The target is a type-4 uracil-DNA glycosylase from Methanocella, an enzyme that removes uracil from DNA.

Target sequence: MDPDLERMVELLNEIDDILCCPRCDLALSRTKVVVGSGPLDARIVLIGEAPGRNEDEKGEPFVGAAGRNLDALLEKSGIQRRDVYITNVVKCRPPGNRPPRACEIEACHPYLQRQLEAISPKIIVLMGRTAAEAMLERKVNLGKEHGTVIEKGGIKYMITYHPAAMIYNQWLGDTIAGDFKKVSALLLEG

Starting binder, a nanobody: QVKLQQSGGGLVQPGGSLRLSCAASESNVIIASAGWYRQAPGNQRELVATIDILDDTEYADSVKGRFTISRDNAKNTVYLQMNNLEPGDTAVYYCNLWLLLGIDDIQEYWGQGTQVTVSS

In silico complex, binder last:
Amino acid sequence: MDPDLERMVELLNEIDDILCCPRCDLALSRTKVVVGSGPLDARIVLIGEAPGRNEDEKGEPFVGAAGRNLDALLEKSGIQRRDVYITNVVKCRPPGNRPPRACEIEACHPYLQRQLEAISPKIIVLMGRTAAEAMLERKVNLGKEHGTVIEKGGIKYMITYHPAAMIYNQWLGDTIAGDFKKVSALLLEG
Amino acid sequence: QVKLQQSGGGLVQPGGSLRLSCAASESNVIIASAGWYRQAPGNQRELVATIDILDDTEYADSVKGRFTISRDNAKNTVYLQMNNLEPGDTAVYYCNLWLLLGIDDIQEYWGQGTQVTVSS
Repeated sequence: MDPDLERMVELLNEIDDILCCPRCDLALSRTKVVVGSGPLDARIVLIGEAPGRNEDEKGEPFVGAAGRNLDALLEKSGIQRRDVYITNVVKCRPPGNRPPRACEIEACHPYLQRQLEAISPKIIVLMGRTAAEAMLERKVNLGKEHGTVIEKGGIKYMITYHPAAMIYNQWLGDTIAGDFKKVSALLLEG
Repeated sequence: QVKLQQSGGGLVQPGGSLRLSCAASESNVIIASAGWYRQAPGNQRELVATIDILDDTEYADSVKGRFTISRDNAKNTVYLQMNNLEPGDTAVYYCNLWLLLGIDDIQEYWGQGTQVTVSS
């Protein structure tokens, strides 16, 4: 097991046994809990929605089609994937790759809070409406708000589309890449 | 306003077949994820089958090999083909569609339910 992942699992186990978590009904359908990946001293945390089928099988975030889209976006923006921490609002795969329901997000939220406390990043990238609304605690219109930066508690939050949106709206690639270039610029300011 | 209309249920002998349909009322939506659930009296609703935007399918163990989920995107319709039906399949079946209504705006809809009864 990756030492950073092992350490994060230890921290999350203070809340509940994360790798065997029973906190919501997604426990009944998942194969593996997907905690996250990346260094615990990362300056950038990327937050997506939920694991898909490939992520569920491997126990790693963003390793399927959306993950390949994310890799391309990071590459275009000069961000090394190995330098960022990647996780999701929920750690377990919803059946049929559906969005997570509000009760599932609420049950899983303490883990996300603990991850962010432990990492203390400079920048949090909120990928998609689900991640943005969960973290900002309000409705978000991505058409109007993607690319915006919200500063809260010394942390900069960047709103963008989820890389999975490119599966059904390929033209979003340039839009999301532009948002990730803003993330690179924000990192240089700090 | 999107509404889902289910059809295709009814009474069938053991070993028989039924095909359930679930149609969305709007023509310019994309089915991001779909599922069939069932609920027998006194039981919790259980997931039966799912299909995602890439047509990857998954089935409950109790129906694997007998049931097939499919969709026709031109008709905004999802189907459940149920073969070799058993009395234990008797339930109200509900479709669940997650519809993409715009850029990154996915909304959940439930069908009204349809009764499937397999005579003993």

Numbering runs sequentially along each chain, not by an antibody scheme. The target's site includes a loop from Arg93 to Arg101, helical Arg53 and Arg129, and an aromatic patch of Tyr161, Tyr168 and Trp171. All structures and binding effects here are computed, and none has been tested experimentally.

## Candidate 1

S33T, A34S, W98Y and L100P come together. Binder Ser33 hydrogen-bonds to the target's Gly96 backbone, Trp98 lies against target Arg98, Pro99 and Arg101, and Leu100 meets target Tyr168; Ala34 has no steady contact. Which way does binding move?

Prediction: Sharply downward. No reliable pose emerges. Proline may distort CDR3, but no edit can be singled out. The start remains the working design.

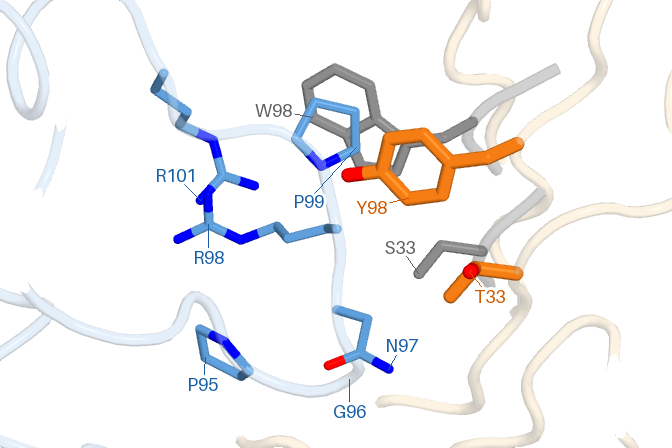
W98Y and S33T beside target Pro95 to Pro99 and Arg101, with old side chains gray, new ones orange and target residues blue. In every panel, a dashed line is a polar contact in that particular model; the text counts only contacts that most of the models share.

## Candidate 2

Binder Asp52 hydrogen-bonds to target Asn97, Trp98 rests on the same loop, and Asp104 hydrogen-bonds with target Arg129. Do D52H, W98Y and D104W hurt or help?

Prediction: They hurt greatly. The binder's placement becomes uncertain, perhaps because bulky rings replace two small hydrogen-bonding side chains.

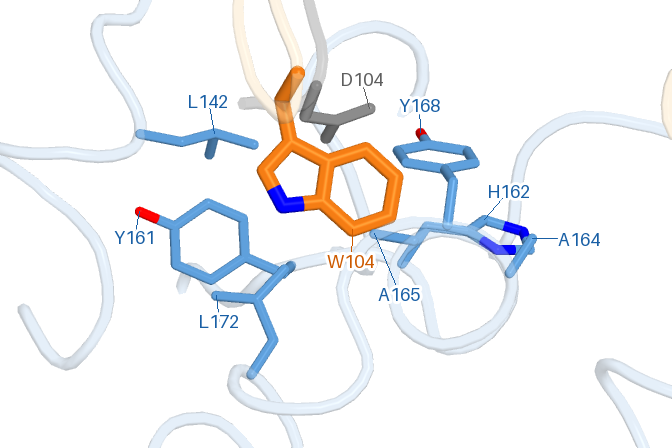
D104W, laid onto the earlier design's pose, near target Leu142, Tyr161, His162 and Tyr168.

## Candidate 3

Binder Glu58 forms a salt bridge with target Arg93, while Asp104 hydrogen-bonds with target Arg129 and Gln107 grazes it. Is binding weaker or stronger with E58D, D104S and Q107K?

Prediction: Neither, so the working design stays. Asp58 pairs with target Arg53 and Arg93, Ser104 shifts to target Tyr161, and Lys107 finds no steady partner. Gains and losses may roughly cancel.

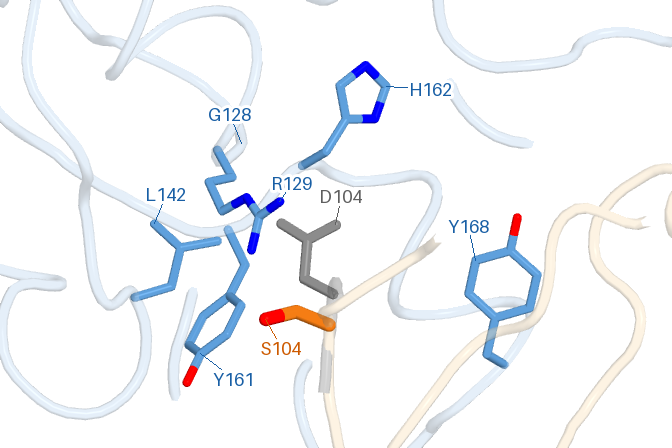
D104S among target Arg129, Leu142 and Tyr161.

## Candidate 4

Binder Ile106, in CDR3, rests against target Pro99. Does I106L affect binding?

Prediction: It seems to: binding weakens. Leucine still meets Pro99 and binder Ala32 gains target Tyr168, but binder Trp98 loses target Arg101. The different branching may unsettle nearby packing.

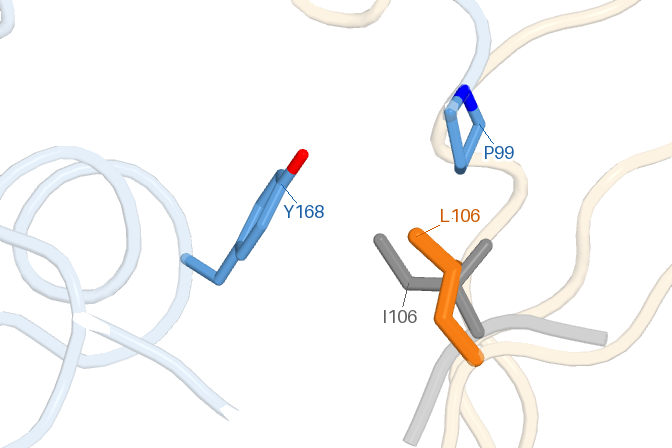
I106L beside target Pro99 and Tyr168.

## Candidate 5

Binder Asn96, in CDR3, only brushes target Arg101. In which direction does N96S shift binding?

Prediction: No clear shift, and the edit is not kept. Serine also just brushes Arg101, which gains a hydrogen bond from binder Tyr37. Exchanging small, neutral polar groups probably matters little here.

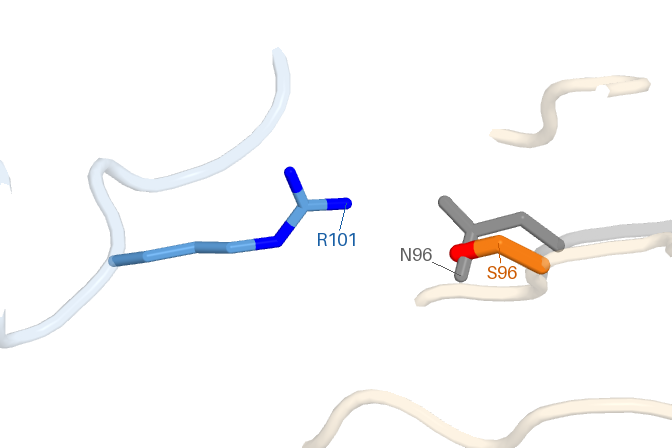
N96S beside target Arg101.

## Candidate 6

Binder Thr50 touches target Pro95 and Gly96, Ile51 has no lasting contact, and Asp105 pairs with target Arg129. Do T50P, I51D and D105S help or hurt?

Prediction: They hurt badly, leaving no dependable pose. A proline, next to a charge at a probably inward-facing position, may disrupt the CDR2 strand.

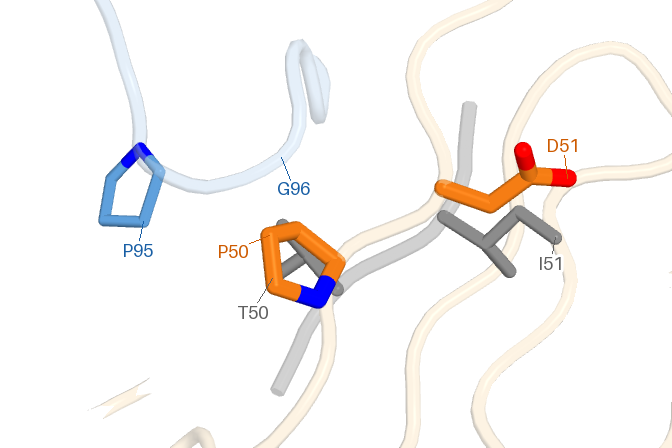
T50P and I51D near target Pro95 and Gly96.

## Candidate 7

I106Y replaces the binder isoleucine lying against target Pro99. Weaker or stronger?

Prediction: Stronger, and this becomes the working design. Tyr106 keeps the Pro99 contact, and its flat ring may suit proline better than isoleucine or leucine does. The gain comes although binder Asp104 now sits near the like-charged target Glu49.

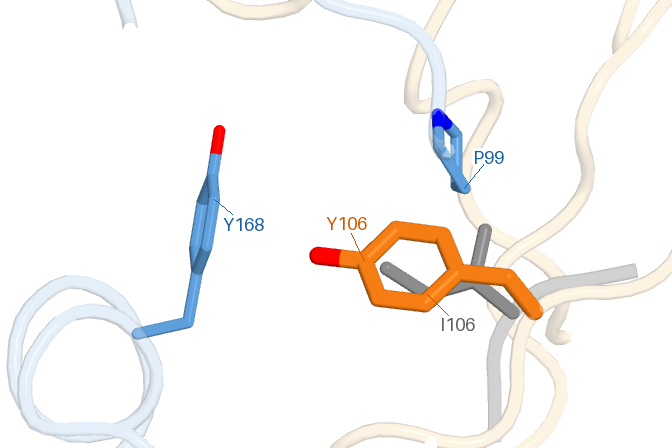
I106Y beside target Pro99 and Tyr168.

## Candidate 8

Binder Thr50 touches target Pro95 and Gly96, while Asp105 and Glu108 form salt bridges with target Arg129 and Arg101, respectively. Do T50A, D105Y and E108D affect binding?

Prediction: They seem to: binding improves, and all three are carried forward. Ala50 keeps Pro95, Tyr105 lies against Arg129, and Asp108 retains the bridge. Binder Trp98 loses target Arg101, and Ile103 loses target Leu172. Aromatic packing on arginine may outweigh the losses, though no edit is tested alone.

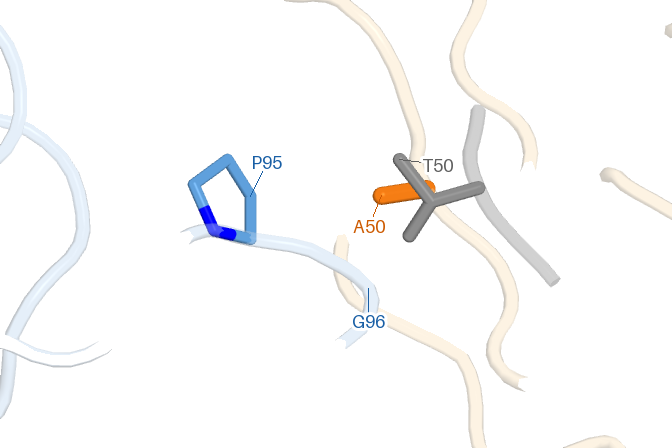
T50A beside target Pro95 and Gly96.

## Candidate 9

Binder Ser33 hydrogen-bonds to target Gly96, Asp52 rests on target Gly96 and Asn97, and Leu100 skims target Tyr168. Which way do S33R, D52A and L100S move binding?

Prediction: Steeply downward. No trustworthy pose is found. Arginine may be too long for the space that serine occupies against the loop.

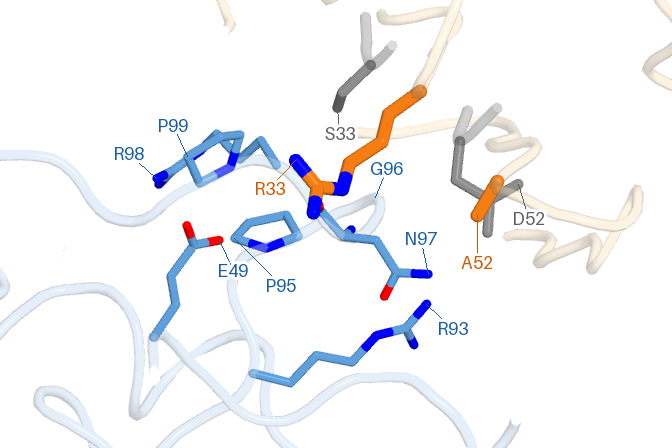
S33R and D52A near target Glu49, Arg93 and Pro95 to Pro99.

## Candidate 10

Binder Ser33, Ala50 and Tyr106 meet the target loop at Gly96, Pro95 and Pro99, respectively. Do S33L, A50M and Y106V hurt or help?

Prediction: They hurt severely, and the binder cannot be placed with confidence. Larger side chains may crowd the loop, while a hydrogen-bonding serine and an aromatic ring are lost.

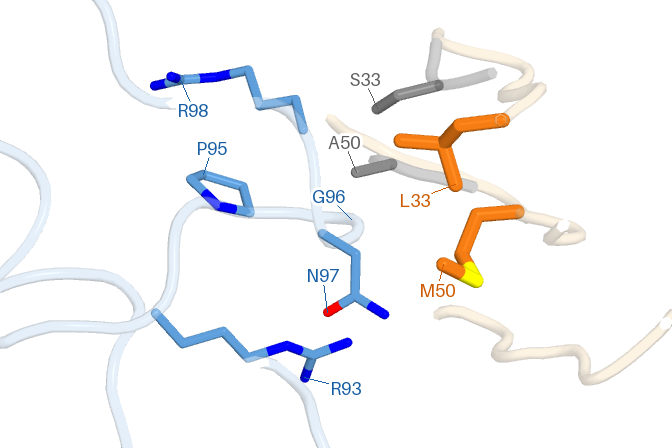
S33L and A50M near target Arg93 and Pro95 to Arg98.

## Candidate 11

Binder Ser33 hydrogen-bonds to target Gly96, and Glu58 engages target Arg93, Pro95 and Gly96. Binder Ile53 and, faintly, Leu100 touch target Tyr168. Is binding weaker or stronger with S33N, I53V, E58S and L100I?

Prediction: Much weaker. Asn33 preserves serine's contacts, and Ile100 meets Tyr168 as Val53 leaves it. Ser58 only grazes Gly96, and binder Asp52 loses its loop contacts. A looser hold on that loop is a plausible cause.

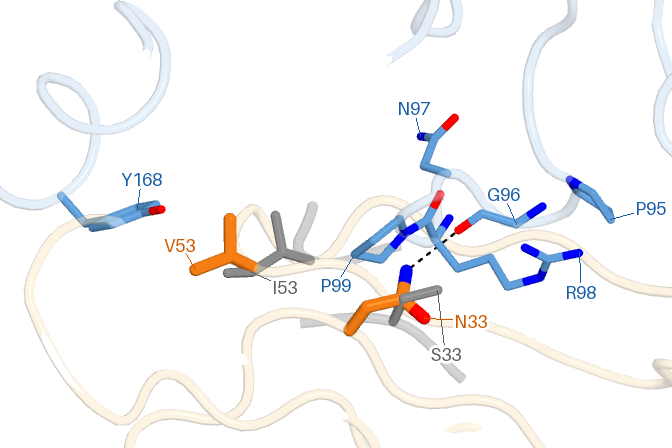
S33N and I53V near target Pro95 to Pro99 and Tyr168.

## Candidate 12

Binder Ile51 grazes target Gly96, Thr57 grazes target Arg53, and Glu58 holds target Arg93, Pro95 and Gly96. Do I51Y, T57E and E58I affect binding?

Prediction: They seem to: binding weakens greatly. Tyr51 still grazes Gly96, and Glu57 has no steady partner. Ile58 keeps only Pro95. Losing glutamate's salt bridge and hydrogen bond may be costly, even though binder Asp56 picks up Arg93.

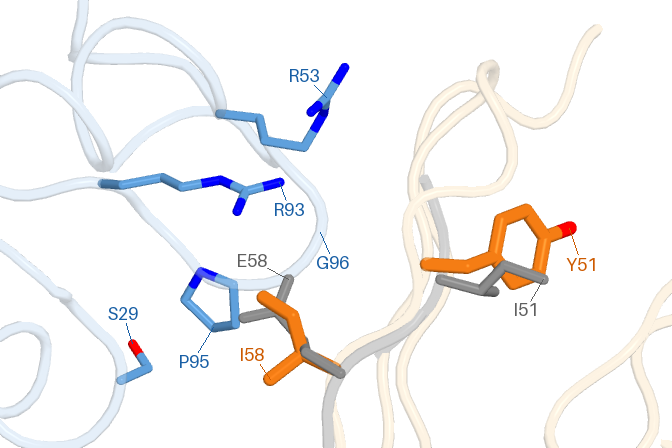
E58I and I51Y near target Arg53, Arg93, Pro95 and Gly96.

## Candidate 13

Binder Ile53 touches target Tyr168, Asp56 pairs with target Arg53, and Ile103 nestles against target Tyr161, Asn169 and Trp171. Where do I53V, D56P and I103P take binding?

Prediction: Far downward. Val53 keeps Tyr168, Pro56 touches Arg53 without a salt bridge, and Pro103 retains only Tyr161. The prolines may reshape both binder loops, at a cost that new contacts from binder Leu54 and Asp55 do not repay.

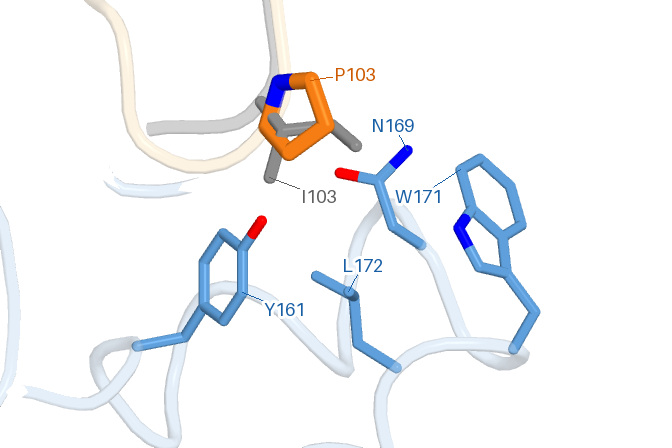
I103P among target Tyr161, Asn169, Trp171 and Leu172.

## Candidate 14

Binder Thr57 brushes target Arg53, Asn96 now hydrogen-bonds to target Arg101, and Trp98 and Tyr106 both lie against target Pro99. Do T57D, N96Y, W98I and Y106M help or hurt?

Prediction: They hurt greatly. No convincing pose remains, possibly because both rings against Pro99 disappear at once.

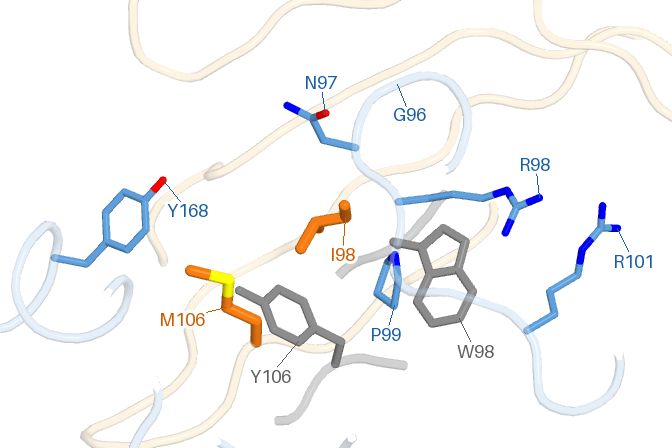
W98I and Y106M near target Arg98, Pro99, Arg101 and Tyr168.

## Candidate 15

Binder Asp56, in CDR2, lies against target Arg53 and forms a salt bridge with it. Weaker or stronger with D56F?

Prediction: Neither, and the working design is unchanged. Phe56 still contacts Arg53, so a ring against the arginine may roughly replace the charge pair.

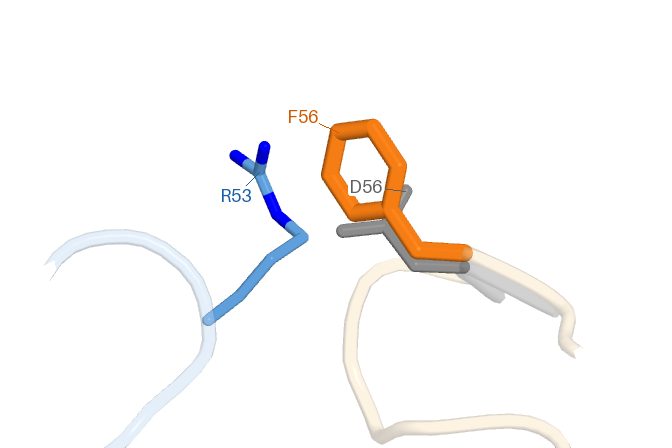
D56F beside target Arg53.

## Candidate 16

Binder Leu54 has no steady contact and Asp56 pairs with target Arg53. Binder Asn96 hydrogen-bonds to target Arg101, while Asp108 forms a salt bridge with it. Do L54D, D56F, N96D and D108E affect binding?

Prediction: They seem to: binding improves, and all four are kept. Asp54 skims target Tyr168, Phe56 rests on Arg53, and both Asp96 and Glu108 form salt bridges with Arg101. The added charge pair is a plausible contributor, but its effect is not isolated.

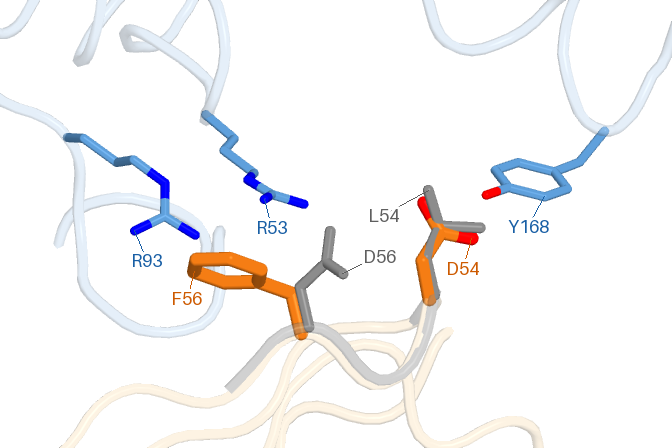
D56F and L54D near target Arg53, Arg93 and Tyr168.

## The resulting design

Candidate 16 is the best overall, with far better predicted binding than the start and a confidently modelled interface. It carries T50A, L54D, D56F, N96D, D105Y and I106Y, with position 108 back at glutamate.

Final sequence: QVKLQQSGGGLVQPGGSLRLSCAASESNVIIASAGWYRQAPGNQRELVAAIDIDDFTEYADSVKGRFTISRDNAKNTVYLQMNNLEPGDTAVYYCDLWLLLGIDYYQEYWGQGTQVTVSS

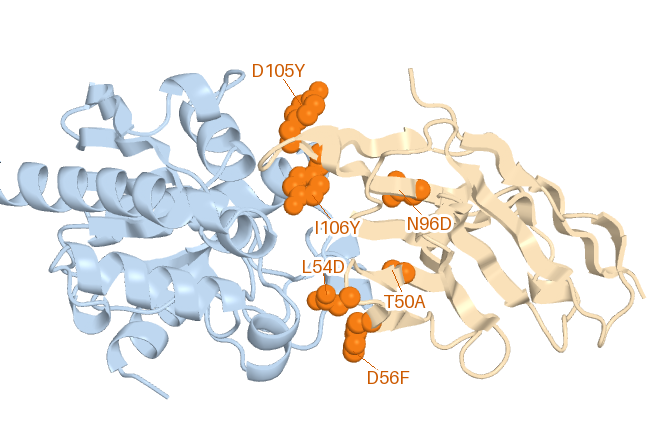
The final complex, with the target pale blue, the binder pale orange and side chains that differ from the start as orange spheres.

## What this target wants

The predictions favor a close fit to the target's Arg93 to Arg101 loop. On the binder, that means small side chains at 33 and 50, an acid at 58 for target Arg93, and acids at 96 and 108 for target Arg101. Aromatic rings at 98 and 106 cover target Pro99, and Tyr106 is the only gain shown by a single edit.

Beyond the loop, binder Ile53 and Ile103 supply hydrophobic contact with the aromatic patch. Binder Tyr105 and Phe56 lie against target Arg129 and Arg53, although aspartate serves about equally at 56.

The predictions disfavor leucine at 106. They also disfavor combinations that put bulk at 33 or 50, remove the acid at 58, replace Trp98 or introduce proline into the binding loops, though these warnings all rest on edits made in groups.